# A minibinder against a Patescibacteria riboflavin kinase

The starting design is an 86-residue minibinder that lays its second helix across a riboflavin kinase from the Patescibacteria group, or what may be one domain of that enzyme. All structures and outcomes here are computed, and nothing has been measured.

Target sequence: MYQFSGRVITGEGRGKKIGFPTANIDNQSLNLNYGVYLVELLIGAEKTYYQGLLHFGPKKTFNDIISTEIFIDKFSKEIYGQNLKIKVVKKIRNIKKFKNLEDLIRQMNRDKEYLK

Starting binder sequence: MTEEQKKLLEAFEKVLEEIKKSGSSPSWRRDLFKMLKEFFEEAAEEGEVTLKLKGVKVTLKSKEAVEKFWERMKKILARVFGLKNL

Along that helix, binder Trp28, Leu32, Met35, Leu36 and Phe39 cover a largely hydrophobic stretch of the target that includes Phe98, Leu101, Leu104 and Met108. Binder Arg30, Phe33, Leu83 and Leu86 gather around target Phe20. Salt bridges join binder Asp31, Lys34 and Glu38 to target Lys112, Glu69 and Lys59, respectively. Each trial makes substitutions in the binder and is compared with the current lead, initially this design.

1. F33W + L83N ranks worse than the starting design. Binder Phe33 and Leu83 both lie against target Phe20, and neither replacement keeps a lasting contact. The salt bridge from binder Asp31 to target Lys112 also goes. Uncovering the Phe20 ring is a plausible cost, though either substitution could be responsible.

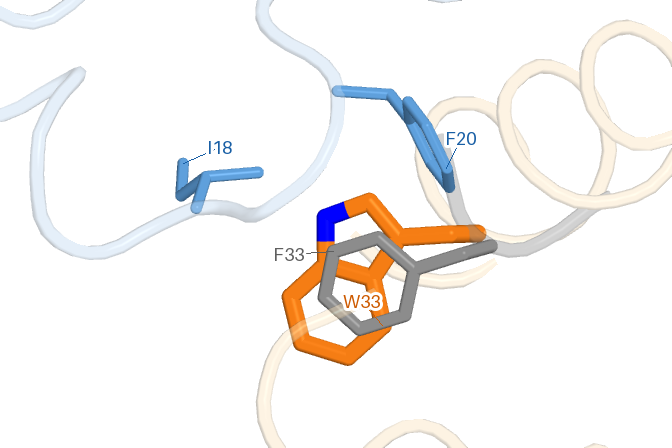
F33W beside target Ile18 and Phe20, with the old side chain gray, the new one orange and target residues blue, as in all the close-ups. These views use one predicted model apiece and draw its polar contacts as dashes; a bond that most other predictions lack is treated as absent in the text.

2. S27A + R30L is predicted to strengthen binding and becomes the current lead. Binder Ser27 had hydrogen-bonded to the backbone of target Lys74. As the binder resettles, Ala27 rests on target Leu53 and Phe71 and bonds through its backbone to Asp73. Binder Leu30 keeps the arginine's contact with target Phe20 and adds Phe71. Nonpolar side chains probably suit this greasy patch better, although the two share the credit.

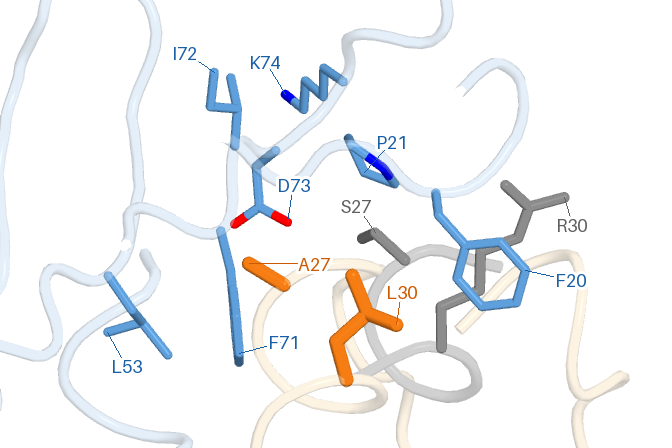
R30L and S27A with target Phe20, Leu53, Phe71, Asp73 and Lys74.

3. With A27F + M35E, predicted binding is reduced. The binder moves, and its Phe27 lies against target Pro21, Phe71 and Lys74 to Ser76. In mid-helix, binder Met35 had touched target Arg93, Phe98 and Leu104, whereas Glu35 reaches only Met108. A carboxylate is likely a poor fit among these hydrophobic residues, and the larger ring may also displace the helix.

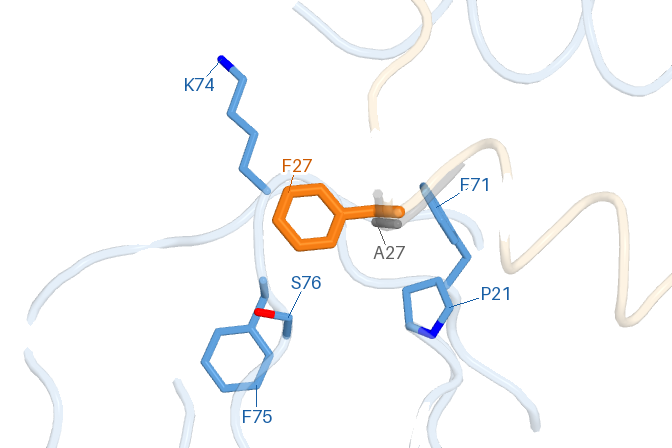
A27F with target Pro21, Phe71, Lys74, Phe75 and Ser76, the old binder laid onto the new pose.

4. K34I + K54N ranks worse. Binder Lys34 lies along target His55 and Phe71, while Ile34 meets Leu53 and Phe71. In a binder loop, Asn54 makes a backbone hydrogen bond to target Glu102, which the lysine only grazed. The binder repositions, however, and its Ala27 loses target Phe71 and Asp73, so the local gains may be offset elsewhere.

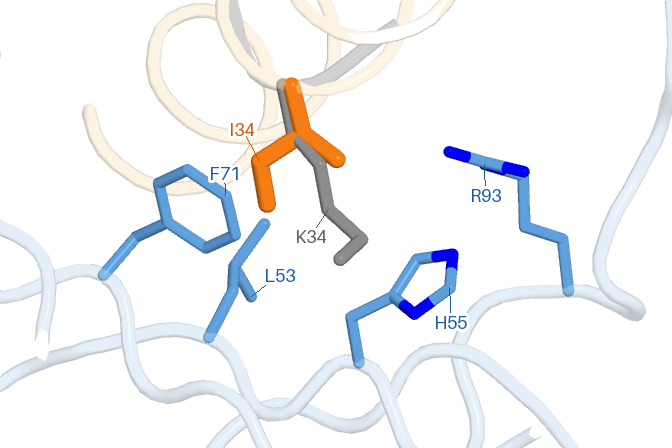
K34I with target Leu53, His55, Phe71 and Arg93, the old binder superposed on the new pose.

5. By the model, L32W + K34Q + E45D is less likely to bind. Binder Trp32 keeps the leucine's contact with target Met108, reaches Lys112 and hydrogen-bonds to Asp111. Binder Gln34 lets go of target His55 and Phe71, and position 45 stays out of contact. Binder Ser22, Gly23 and Trp28 lose hydrogen bonds to the target, perhaps because the new indole crowds its neighbors.

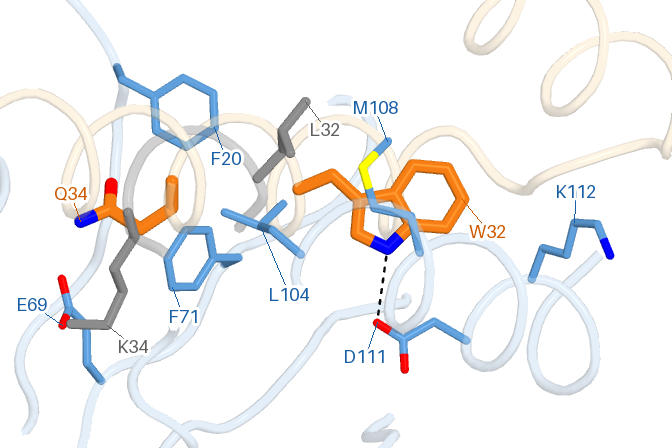
L32W and K34Q with target Phe71, Met108, Asp111 and Lys112.

6. F12W + W28Y + F39Y ranks far worse. Binder Trp12 still touches target Ile105. Binder Tyr28 covers the same residues as the tryptophan but lacks its hydrogen bond to the backbone of target Met108. Binder Tyr39 trades packing against target Leu101 for a hydrogen bond to its backbone. These modest changes hardly explain the size of the drop, though the binder also shifts and loosens its hold on target Asp73.

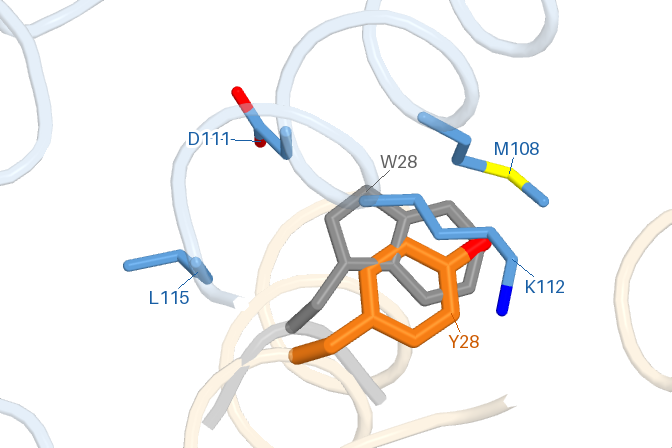
W28Y with target Met108, Asp111, Lys112 and Leu115, the old binder overlaid on the new pose.

7. Predicted binding is greatly reduced by F39Q + L53M. The model cannot place this variant reliably, so there are no new contacts to read. In the current lead, binder Phe39 sits among target Phe98, Asn100, Leu101 and Leu104, and binder Leu53 touches target Leu101 and Ile105. Replacing the ring with a polar amide is the likelier culprit, but it is not tested alone.

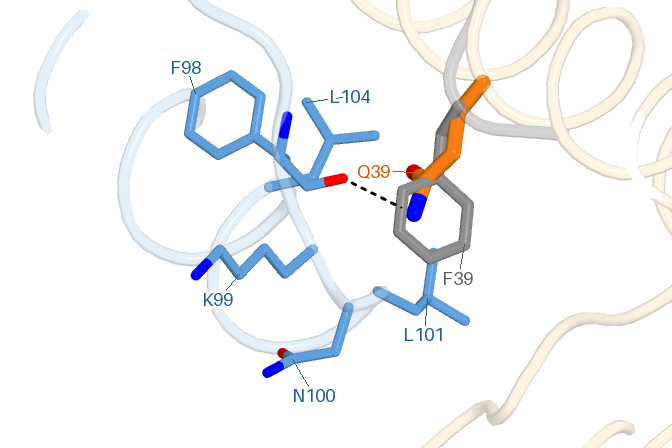
F39Q with target Phe98, Lys99, Asn100, Leu101 and Leu104.

8. L8M + L51F + L86F is predicted to weaken binding. On the binder's first strand, Phe51 makes fuller contact with target Leu101 than the leucine did. Binder Met8 loses a marginal contact with that residue, and position 86 stays clear of the target. A salt bridge from binder Glu42 to target Lys60 disappears, but the contacts offer no convincing explanation.

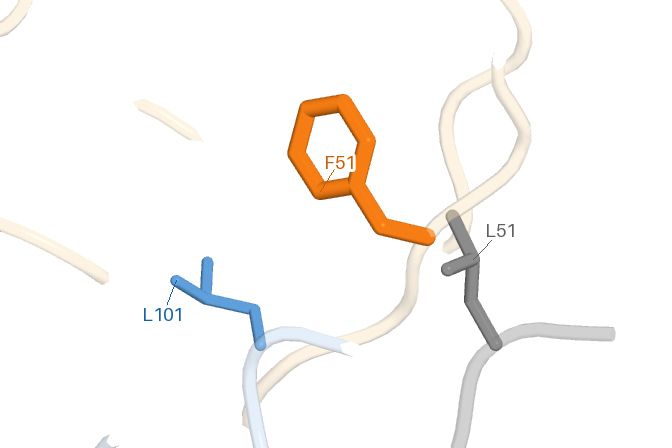
L51F beside target Leu101.

9. K6E + I19L ranks better and takes over as the current lead. Both positions lie in the binder's first helix, and position 6 has no lasting target contact either way. Binder Ile19 leaned on target Lys112, whereas Leu19 touches Asn109 and hydrogen-bonds to Lys112 through its backbone. That may help, as might added negative charge facing a lysine-rich target. The bridge from binder Glu42 to target Lys60 is lost here too, so it appears dispensable.

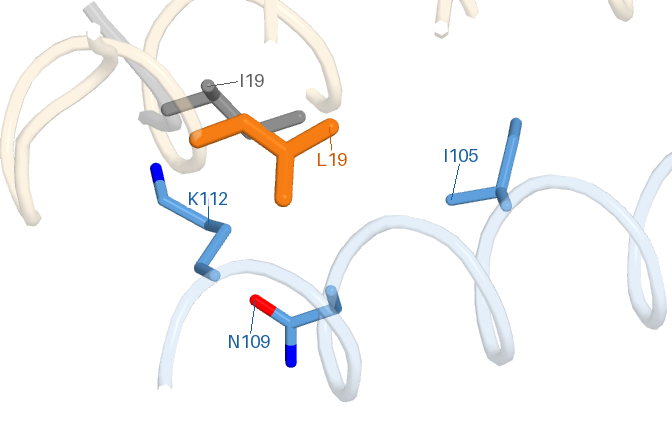
I19L with target Ile105, Asn109 and Lys112.

10. Predicted binding falls with D31T + L36I. Binder Asp31 touches target Leu53, Phe71 and Met108, hydrogen-bonds to His55 and pairs with Arg93, though it lies close to the like-charged Asp111. Thr31 keeps only Phe71 and Met108. At binder position 36, contact moves from target Leu104 to Leu101. The lost contacts at 31 may matter, and both new residues are beta-branched, which helices generally tolerate less well.

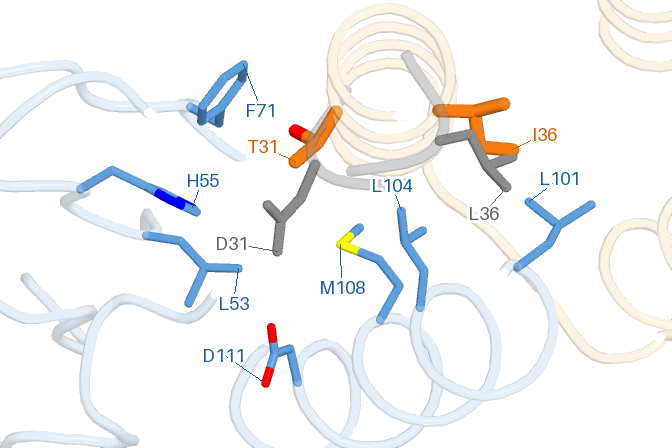
D31T and L36I with target Leu53, His55, Phe71, Leu101, Leu104 and Met108.

11. K54F + L83M + K84R ranks much worse. Binder Phe54 gains a backbone hydrogen bond to target Glu102, and binder Met83 stays on target Phe20. Binder Arg84, however, loses both the packing and the backbone hydrogen bond that the lysine made with target Ile18. The binder shifts, and its Ser25 leaves target Asp73. Weaker attachment along this edge may contribute to the drop.

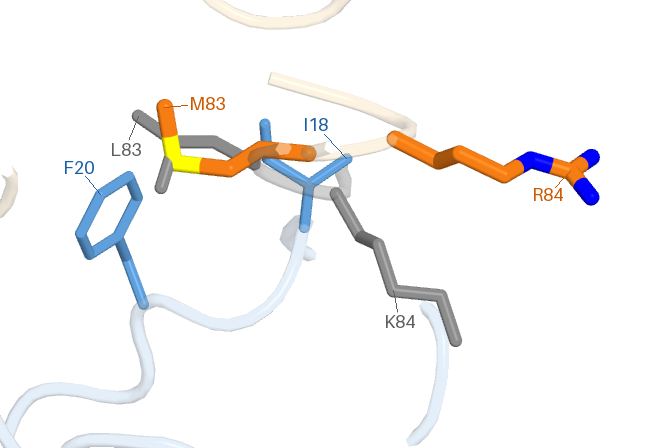
L83M and K84R with target Ile18 and Phe20, the old binder laid onto the new pose.

12. L36Q + L83F is far less likely to bind, by the model, which finds no dependable placement for it. In the current lead, binder Leu36 rests on target Leu104 and binder Leu83 on target Phe20. Glutamine would put a polar group into a hydrophobic contact, and phenylalanine may fit poorly in the loop. Their effects cannot be separated.

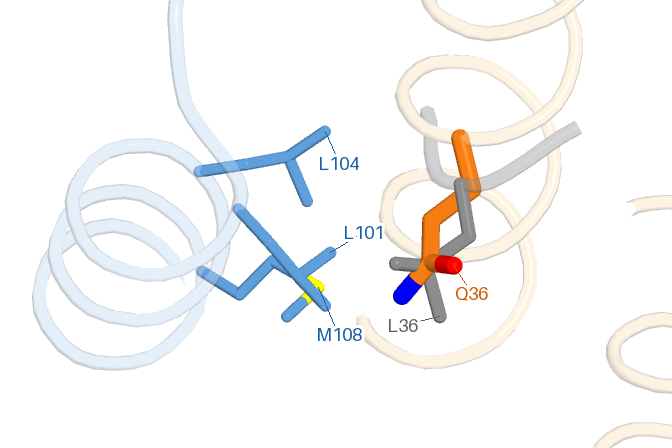
L36Q with target Leu101, Leu104 and Met108.

13. L19I + K34S + F39I is predicted to weaken binding sharply. Binder Ile19 only brushes target Asn109 and Lys112. Binder Ser34 keeps target His55 and Phe71 and adds a hydrogen bond to His55. Binder Ile39 retains target Phe98 and Leu104 but misses Asn100, and the whole binder moves. With a third replacement of Phe39 faring badly, hydrophobicity alone seems insufficient there, and the ring's shape may matter.

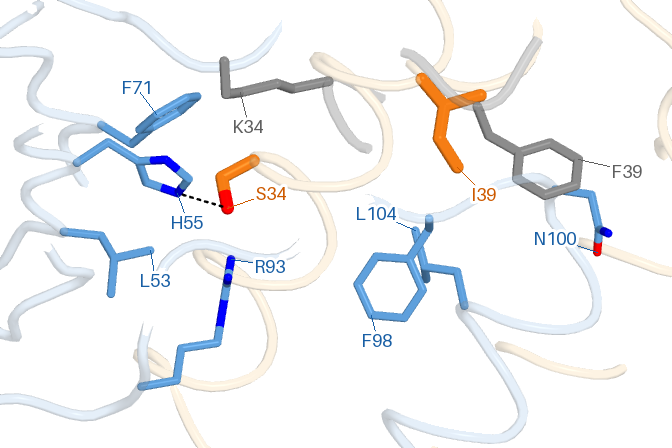
F39I and K34S with target His55, Phe71, Phe98, Asn100 and Leu104.

14. With L19I + D31Y + L77F, predicted binding is improved, giving a new current lead. Binder Tyr31 keeps the aspartate's contacts with target Leu53, Phe71 and Met108 and the hydrogen bond to His55, and it extends to target Thr22. It gives up the salt bridge to target Arg93 but removes the repulsion near Asp111. The binder reseats, bringing its Trp28 onto target Leu53. Binder Ile19 makes only glancing contact and Phe77 has no lasting one, so the tyrosine is the likeliest source of the gain. Evidently Leu19 is not essential.

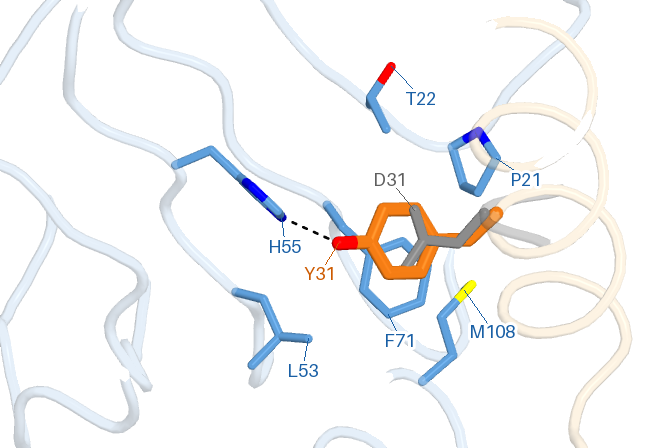
D31Y with target Thr22, Leu53, His55, Phe71 and Met108, the old binder superposed on the new pose.

15. S25G + F40W + T50V leaves predicted binding essentially unchanged, and the current lead stays. Binder Gly25 cannot make the serine's hydrogen bond to target Asp73, and binder Trp40 loses a faint contact with target Leu101. Binder Val50 skims target Lys99 and Asn100 much as the threonine did. These peripheral contacts appear to contribute little.

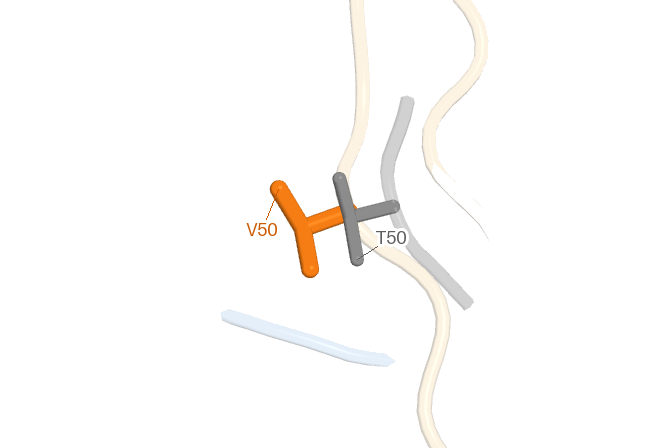
T50V, with no target residue near enough to be drawn.

16. S25P + K34Y ranks far worse. Binder Pro25 loses the bond to target Asp73, although that loss was tolerated with glycine. Binder Lys34 now touches target Phe20 and Thr22 and forms a salt bridge with Glu69. Tyr34 instead hydrogen-bonds to Glu69 and lies against Thr22 and His55. Binder Tyr31 loses target Thr22, and binder Trp28 loses target Leu53. Proline's rigidity or the second tyrosine's bulk may be unsettling these neighbors.

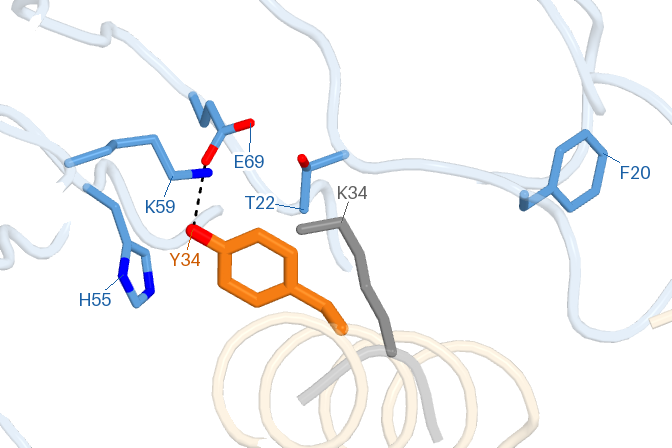
K34Y with target Phe20, Thr22, His55, Lys59 and Glu69.

17. S22Y + L30M ranks about level with the current lead and is not kept. Binder Tyr22 gives up the serine's hydrogen bond to target Lys112 and scarcely reaches it. Binder Met30 retains the leucine's contact with target Pro21 and adds Phe20. Either both changes are minor or they cancel.

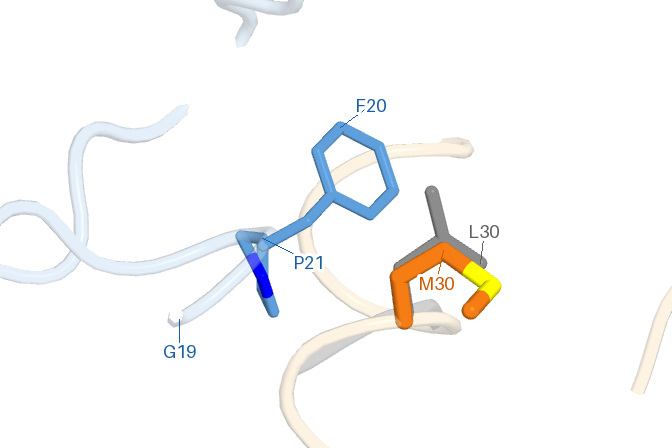
L30M with target Gly19, Phe20 and Pro21.

18. Predicted binding is about the same with K34G + M73G, so the current lead is retained. Binder Gly34 loses target Phe20, Thr22 and the salt bridge to Glu69. Binder Gly73, in the third helix, loses target Leu101, which binder Phe39 and Phe40 now contact. Lys34 therefore seems dispensable, and the earlier losses involving this position may reflect poorly fitting replacements or the accompanying substitutions.

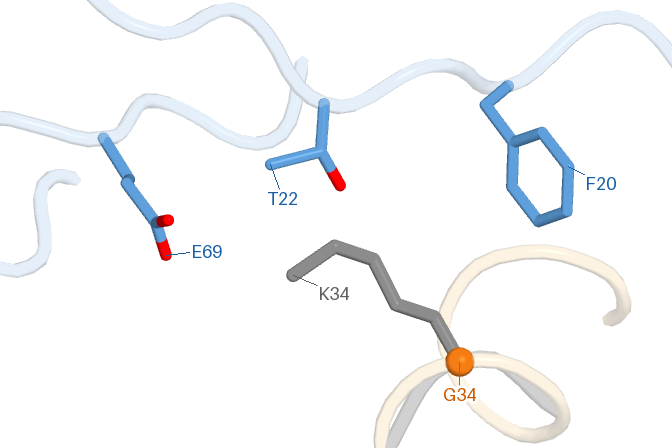
K34G with target Phe20, Thr22 and Glu69.

19. S22E + K34H + F39W ranks worse. Binder Glu22 turns a hydrogen bond with target Lys112 into a salt bridge, while binder His34 exchanges the lysine's contacts for target Phe71. Binder Trp39 keeps the phenylalanine's partners, adds target Leu101 and hydrogen-bonds to the backbone of Phe98. Yet the binder shifts, and its Trp28 leaves target Leu53 and Phe71. The larger ring may be levering the helix out of position.

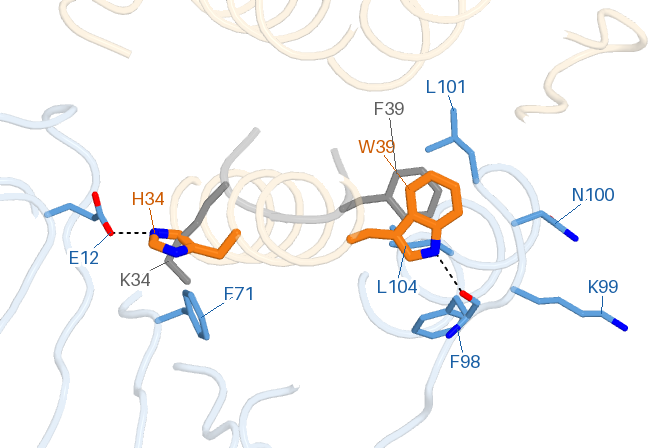
F39W and K34H with target Phe71, Phe98, Asn100, Leu101 and Leu104.

The best design overall comes from trial 14. It carries K6E + S27A + R30L + D31Y + L77F, with position 19 back to isoleucine. It ranks far better than the start, and its interface is predicted with confidence.

Final binder sequence: MTEEQEKLLEAFEKVLEEIKKSGSSPAWRLYLFKMLKEFFEEAAEEGEVTLKLKGVKVTLKSKEAVEKFWERMKKIFARVFGLKNL

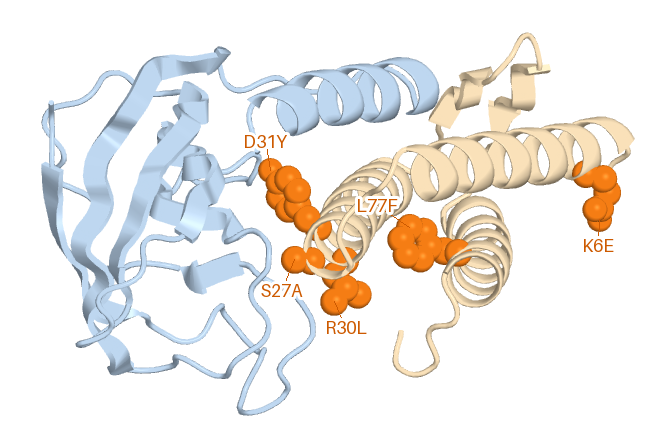
The final complex, with the target pale blue, the binder pale orange and side chains that differ from the start as orange spheres.

For this target, the predictions favor a helix with a mostly nonpolar, aromatic face. At its beginning, they favor a small residue at binder position 27 against target Pro21 and Phe71, and leucine or methionine at 30. Binder Trp28 and Tyr31 cover target Leu53, Phe71 and Met108, with the tyrosine also hydrogen-bonding to His55. Farther along, binder Leu32, Met35 and Leu36 are best left hydrophobic, facing the target helix that carries Leu104 and Met108. Phenylalanine is preferred at binder position 39, against target Phe98, Asn100 and Leu104, since every variant that replaces it ranks lower. Binder Phe33 and Leu83 also look worth keeping near target Phe20.

The polar contacts of binder Ser22, Ser25 and Lys34 appear optional. The predictions argue against polar or charged residues at binder positions 35, 36 and 39, and against added bulk that gains a local contact while disturbing the seating of the helix. Because substitutions always come in groups here, each of these preferences remains an inference.